The target was an acylneuraminate cytidylyltransferase family protein from bacteria, possibly a single domain of it.

Target sequence: MTKSPRIISIIPARGGSKGLPRKNIIDLCGKPLIAWTIESSLKSKYITKTIVSSDSEEILKVAKSHGANVLKRPAELAKDDTASEPVINHVLESFDFNFDILILLQPTSPMRDCHDIDSAIELLLNKKAESLISVNKIDNKILKSFIKTSEGYLTGINNNKFPFMRRQDLPPVFMPNGAMYIIKVNSFTKKKSLFIENNTIPFLMNENKSADIDTIEDLKLVESYIKNLND

Starting minibinder: SRRERLLREAREGLEELRRSVARARAAGDDDLARALVMSFRSALKEASRRLGSSDGSSEAEKEIYRGALQLLWELN

Computed backbone of the complex, before any changes:
Amino acid sequence: MTKSPRIISIIPARGGSKGLPRKNIIDLCGKPLIAWTIESSLKSKYITKTIVSSDSEEILKVAKSHGANVLKRPAELAKDDTASEPVINHVLESFDFNFDILILLQPTSPMRDCHDIDSAIELLLNKKAESLISVNKIDNKILKSFIKTSEGYLTGINNNKFPFMRRQDLPPVFMPNGAMYIIKVNSFTKKKSLFIENNTIPFLMNENKSADIDTIEDLKLVESYIKNLND
Amino acid sequence: SRRERLLREAREGLEELRRSVARARAAGDDDLARALVMSFRSALKEASRRLGSSDGSSEAEKEIYRGALQLLWELN
Repeated sequence: MTKSPRIISIIPARGGSKGLPRKNIIDLCGKPLIAWTIESSLKSKYITKTIVSSDSEEILKVAKSHGANVLKRPAELAKDDTASEPVINHVLESFDFNFDILILLQPTSPMRDCHDIDSAIELLLNKKAESLISVNKIDNKILKSFIKTSEGYLTGINNNKFPFMRRQDLPPVFMPNGAMYIIKVNSFTKKKSLFIENNTIPFLMNENKSADIDTIEDLKLVESYIKNLND
Repeated sequence: SRRERLLREAREGLEELRRSVARARAAGDDDLARALVMSFRSALKEASRRLGSSDGSSEAEKEIYRGALQLLWELN
């Protein structure tokens, strides 16, 4: 008899930020920004372990007080240019890779909730996908763009036919919104990537659920949205 | 209690689901097996909504949802 998949959520929250000082713990409608994501993870029907990874003792204390397990991140993994994959690997190593599925949950997406998390996990398994990335649909006109080669010539960003096609004849375009990345741990370990060619599916989120907190203006917009939902 | 009765019914429904999925798989119909699990998940969500359940699920409720998820996992 097999068991349910063991699912770890990883909430990366370094102490440094350029836009908002102490962004991950700034107040949003009466609780720290990171707490919105911790609570959504803990309320998930399927997540079995919630881990906050941070170099900041202050963030670790806040995360622990909101019920997350915590992991101190080495300083070399907390630089402005640190990719997500080494951070994910550091968390997985601390648990001897003893999980079936990981989900990366960025604190800057407070509107992504436990229902989004549960639906995304169900979609991954129902479609037999190796990974899932949350996205919002964007204007496909970007497919008409050119880039310049090192030799100084124009080439289409995707191919040389799209720049001359009508928008209605172009495929839809999706942008990752940063809210959720889900992948089977075995696939991540093999590829060291959140993207698996021909085996990564989208999870579509609307614009309001895709809100990303980077500035005080973003924070105010999300506060207004939350207050209108409570009305 | 009404909640206790519904949990008992949901557990019984999960056991029936396991049997139905096993029959679909024995017939080579994994698409039907997945559809059965997703239908059961929808019924659970509707039952939870009608009870007016809070955002957080009890451990007993989570156990039932995870049992259904296990069947999807086995189909991967």

Every structure and outcome described here came from a model's prediction, and none from an experiment.

Once N76Q was made, the binder was predicted to grip the target far more loosely than the template, meaning the best design so far. The binder's terminal Asn76 had hydrogen-bonded to the target's Lys184 and Leu125 backbone while resting against Leu125 and Lys128. Glutamine merely extends the same amide by a methylene, yet the candidate could not be placed reliably, leaving no new contacts to explain the drop.

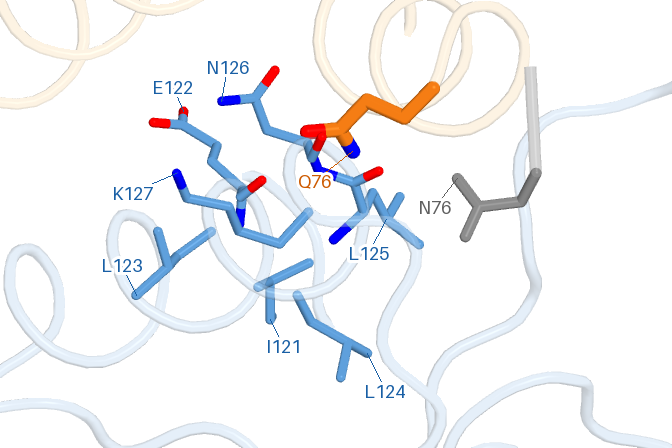
N76Q is overlaid on the earlier pose, with the old side chain gray, the new one orange, and target residues including Leu125 and Asn126 blue. Here and below, any dashes link polar atoms that lie close in one sampled model; only those that persist from model to model count as bonds in the text.

According to the model, S48E+N76Q likely diminished binding greatly. The binder's Ser48, in helix 2, had made no lasting target contact, and no dependable binding geometry emerged. Since N76Q alone had fared similarly, the added charge could not be blamed.

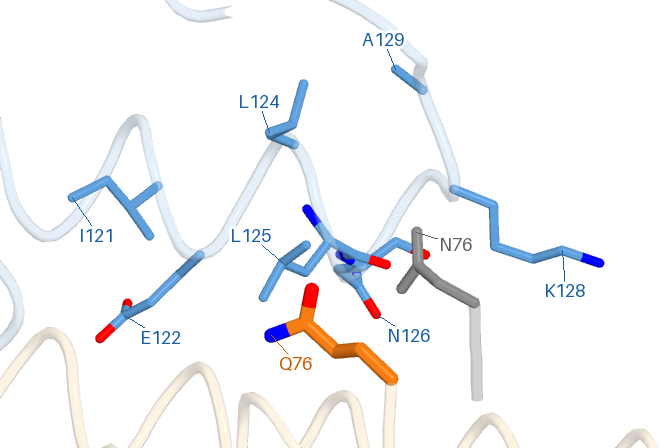
N76Q is laid onto the earlier pose beside target Leu125, Lys128 and Ala129.

With K45F, predicted binding went down sharply. The binder's Lys45, in helix 2, had only grazed target Ser119 and Glu122. An aromatic ring replaced a positive charge near an acid, but such faint contacts did not explain why the candidate's placement became uncertain.

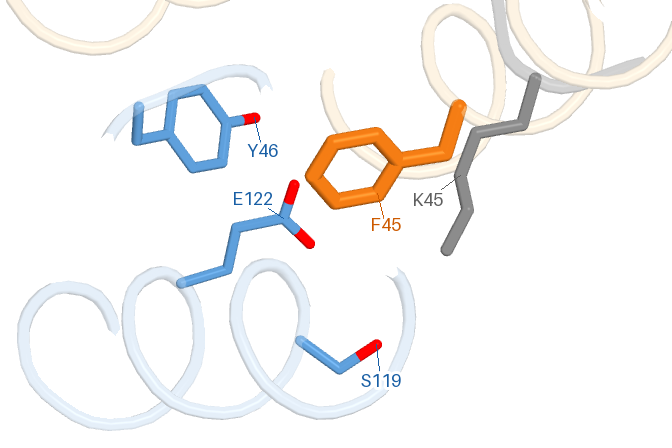
K45F is superimposed on the earlier pose near target Tyr46, Ser119 and Glu122.

R66F+L72W was expected to weaken binding severely. In binder helix 3, Arg66 had hydrogen-bonded with target Ser4 and the backbone of target Lys45, while Leu72 lay against target Leu125. No credible complex was found. Losing arginine's hydrogen-bond donors or adding tryptophan's bulk might have been responsible.

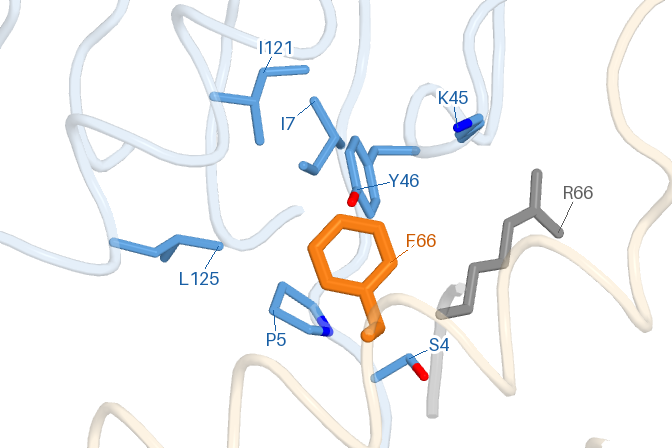
R66F appears with target Ser4, Lys45 and Tyr46.

With L69A in place, the modelled grip was about as tight as the template's. Leu69, in binder helix 3, had nestled against target Pro5, Tyr46, Ile121 and Leu125, whereas alanine reached only Tyr46. Among other shifts, binder Asp55 lost its hydrogen bond to target His115, and binder Arg41 gained one to target Asn126. Filling this hydrophobic patch appeared optional, but the mutation was not kept.

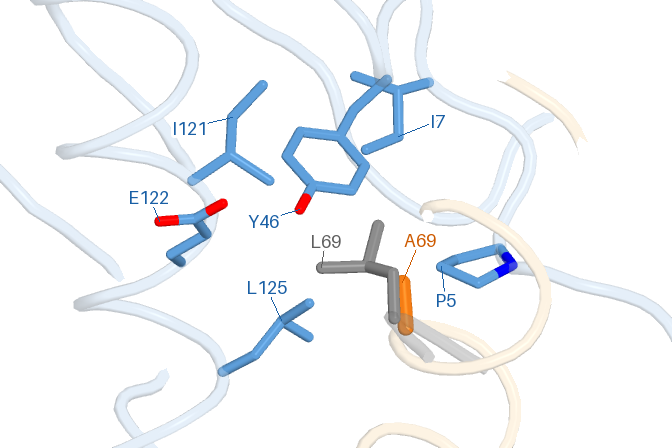
L69A is shown among target Pro5, Tyr46, Ile121 and Leu125.

The model indicated that Y65F likely diminished binding by a wide margin. The binder's Tyr65, in helix 3, had leaned on target Lys45 and Tyr46. Phenylalanine kept the ring without its hydroxyl, and the candidate had no convincing placement. The hydroxyl may have mattered, although no hydrogen bond from it to the target had been seen.

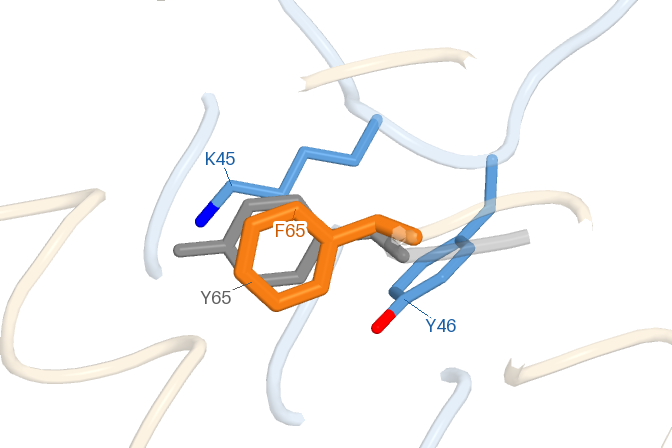
Y65F is drawn beside target Lys45 and Tyr46.

For S54A+G56N, computed binding went up. Neither binder loop residue had held a steady target contact before. Now Ala54 formed a backbone hydrogen bond to target Lys45, Asn56 brushed target Lys43, and neighboring Ser57 settled against target Lys45, although binder Arg66 lost its backbone bond to target Ser4. The loop may have found a better-fitting shape, but neither mutation could be credited alone. This candidate became the template.

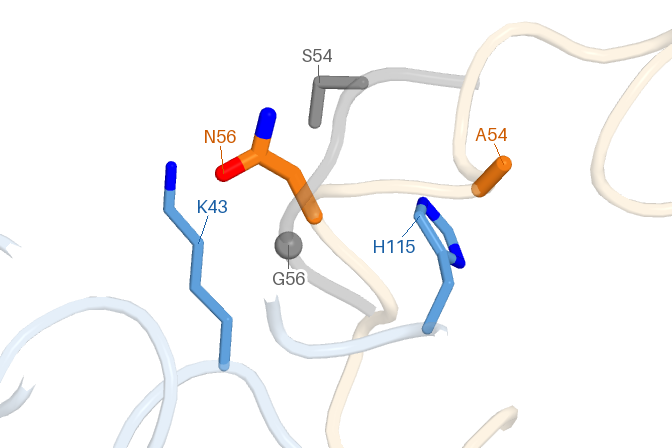
S54A+G56N is shown near target Lys43 and His115, with the old binder laid onto the new pose.

S42D was expected to improve binding. Neither serine nor aspartate at this position in binder helix 2 touched the target consistently, so direct contacts did not explain the gain. One possibility was that the acid steadied the binder's nearby Arg41 and Lys45. The mutation joined S54A+G56N in the template.

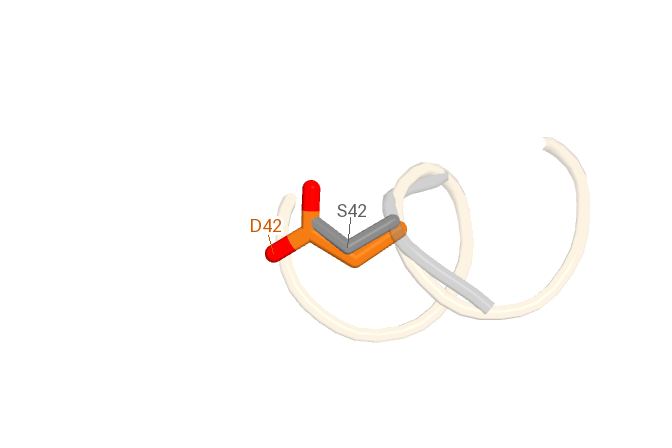
S42D is shown with no target residue close enough to draw.

Once R34I+N76Q was introduced, the binder was predicted to hold on about as firmly as the template, which was retained. Arg34, in binder helix 2, had touched target Asn126 while lying near the like charge of Lys128; isoleucine only skimmed both. Binder Asp30 gained a salt bridge to target Lys128, and binder Met38 lost contact with target Asn126, changes that may have offset each other. The binder's Gln76 preserved asparagine's hydrogen bonds.

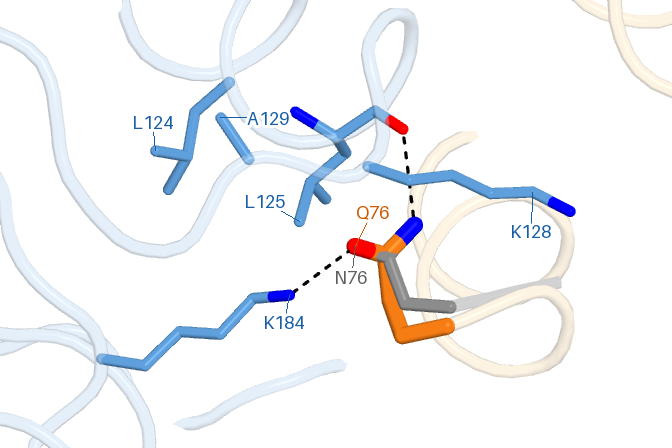
N76Q appears with target Leu125, Lys128 and Lys184.

From what the model said, Y65Q likely diminished binding substantially. Glutamine still met target Lys45 but no longer Tyr46, and hydrogen bonds from binder Ala54 to target Lys45 and from binder Lys62 to the target's Leu42 backbone disappeared. Together with Y65F, this suggested that neither a plain ring nor a polar group alone could replace tyrosine.

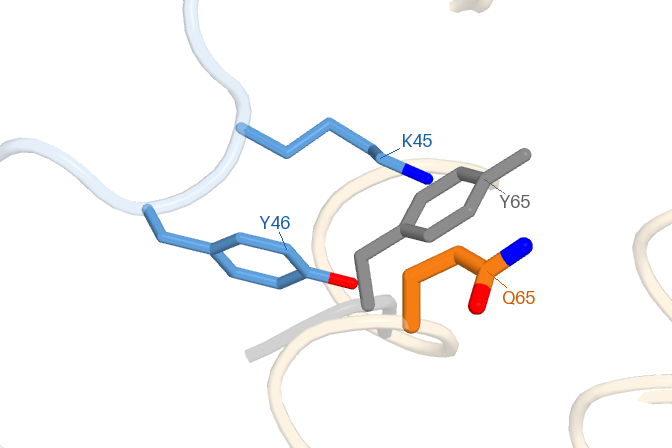
Y65Q is pictured next to target Lys45 and Tyr46.

With L32E+N76Q, predicted binding stayed put, as did the template. Position 32, in binder helix 2, had no stable target contact as leucine or glutamate. Binder Gln76 again bonded to the target's Leu125 backbone and Lys184, while binder Arg34 took over the contact with target Lys128.

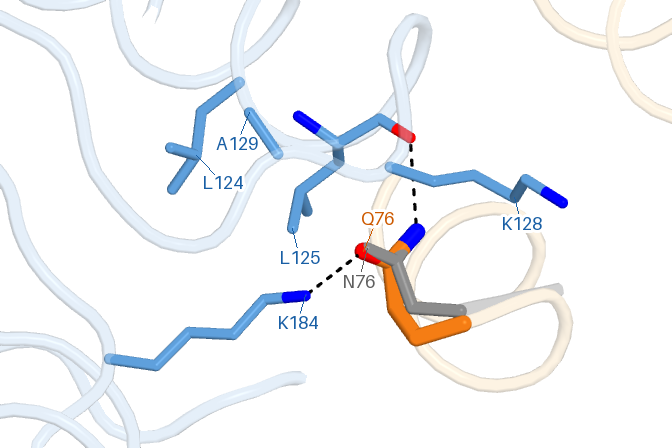
N76Q is seen alongside target Leu124, Leu125 and Lys184.

Q70A+N76Q was expected to leave binding as it was. Gln70, in binder helix 3, had hydrogen-bonded to the backbone of target Thr2. Alanine gave up that bond but still lay along target Thr2, Lys3 and Ser4, and binder Gln76 maintained the terminal hydrogen bonds. Neither mutation was carried forward.

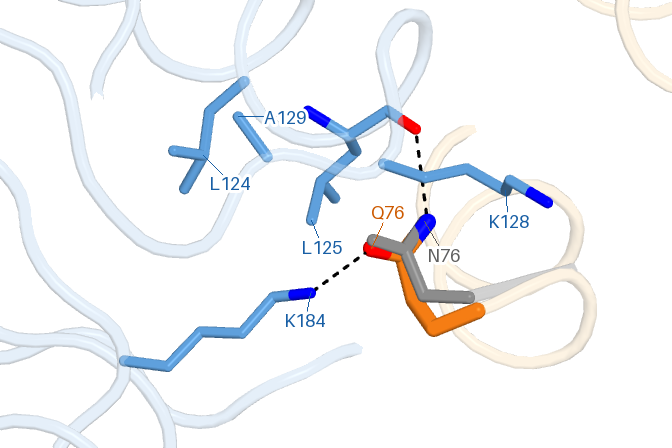
N76Q is displayed with target Leu125, Ala129 and Lys184.

Once Q70A was made alone, the computed grip roughly matched that of the template, which remained in use. The same hydrogen bond vanished and the same packing survived. A bond near the target's chain end may have added little because water could readily replace it.

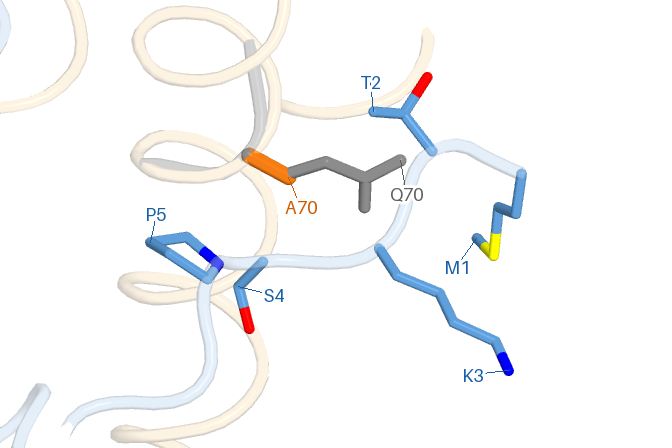
Q70A is shown beside target Thr2, Lys3 and Ser4.

By the model's account, R41P likely diminished binding drastically. Arg41, in binder helix 2, had formed a salt bridge with target Glu122, whereas proline scarcely reached Glu122 or Tyr46. Distant contacts also went, including that of binder Trp73 with target Lys184, and binder Asp42 now sat near the like charge of target Glu122. Lacking a backbone NH, proline probably distorted the helix besides removing the positive charge.

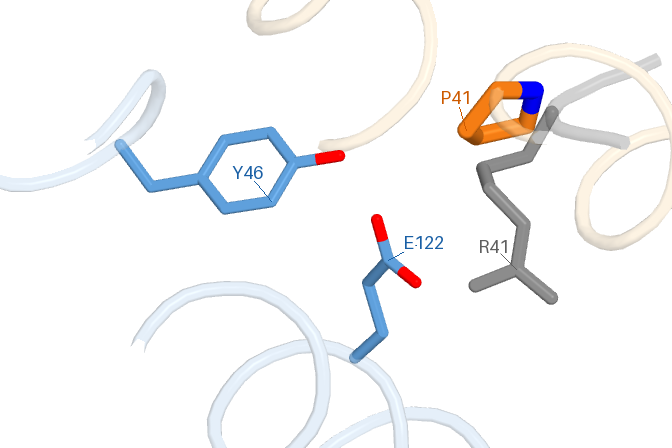
R41P appears with target Tyr46 and Glu122.

For L69Y, modelled binding went down steeply. Tyrosine kept leucine's contacts with target Tyr46 and Leu125 but exchanged Pro5 and Ile121 for Glu122, and binder Asn76 lost its hydrogen bond to target Lys184. Since alanine had been tolerated, excess bulk or polarity was a likelier cause than lost packing.

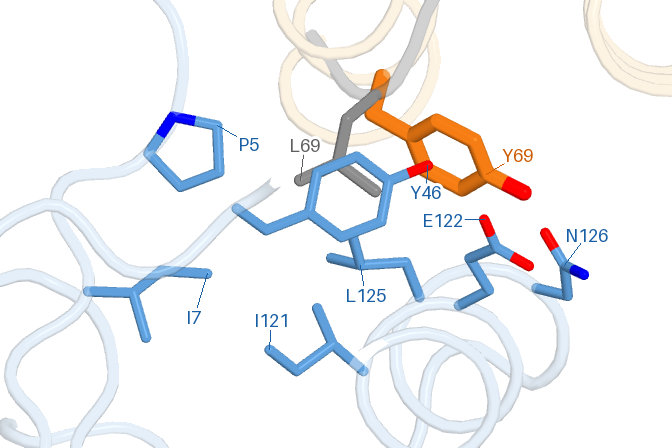
L69Y is drawn among target Pro5, Tyr46, Ile121, Glu122 and Leu125.

K45F, applied to the current template, was expected to leave binding unchanged. The binder's Lys45 had by now acquired a salt bridge with target Glu122. Phenylalanine instead rested on target His115, as did binder Asp55, perhaps compensating for the lost charge pair. The mutation was not adopted, but the contrast with its earlier result suggested that its cost depended on the template.

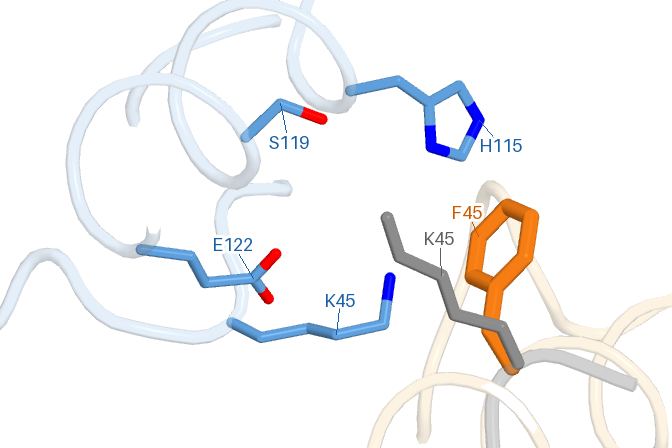
The binder's K45F is shown with target His115, Ser119 and Glu122.

Once N76Q alone was made on this template, the predicted grip was about as tight as before. Glutamine retained the hydrogen bonds to the target's Leu125 backbone and Lys184, and ceded target Lys128 to binder Arg34. The improved template apparently absorbed a change that had unsettled the starting design.

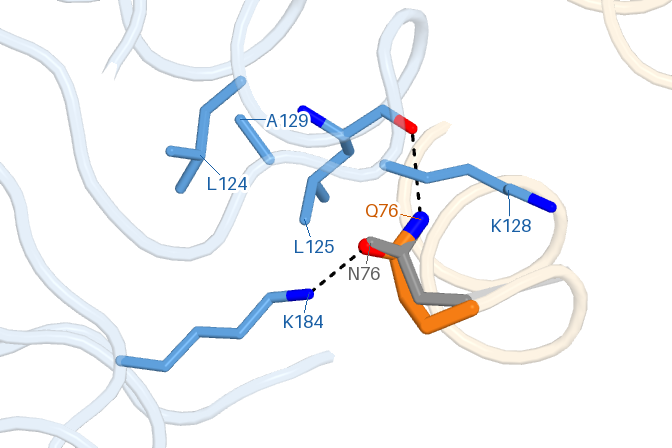
N76Q is pictured near target Leu125, Lys128 and Lys184.

The best design overall carried S42D+S54A+G56N. It had a confidently modelled interface and was predicted to bind far better than the start.

Final sequence: SRRERLLREAREGLEELRRSVARARAAGDDDLARALVMSFRDALKEASRRLGSADNSSEAEKEIYRGALQLLWELN

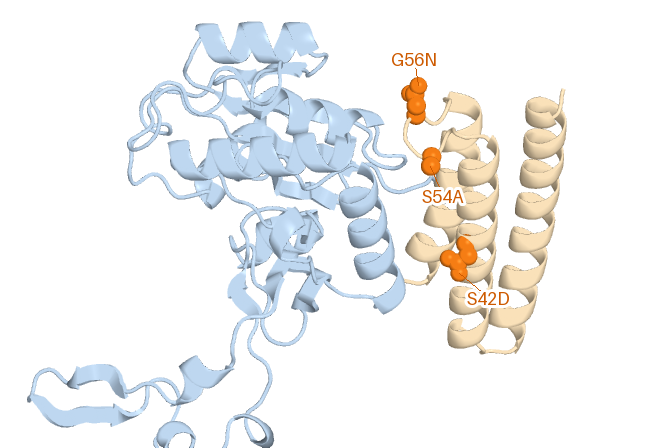
The whole final complex has the target in pale blue, the binder in pale orange, and the side chains of S42D+S54A+G56N as orange spheres.

Against this target, the predictions favored tyrosine at binder position 65, lying against target Lys45 and Tyr46, and a modest aliphatic side chain at 69 facing the patch around target Tyr46 and Leu125. They also favored a helix-compatible arginine at binder position 41 opposite target Glu122, aspartate beside it at 42, and the Ala54 and Asn56 pair in the loop near target Lys43 and Lys45. Binder Trp73 packed broadly against the target but was never varied, so its importance remained an inference.

On the improved template, either amide side chain served at binder position 76, and positions 32, 34, 45 and 70 tolerated the replacements tried. The changes to avoid in the binder, as predicted, were proline at 41, tyrosine at 69, phenylalanine or glutamine at 65, and the combination R66F+L72W.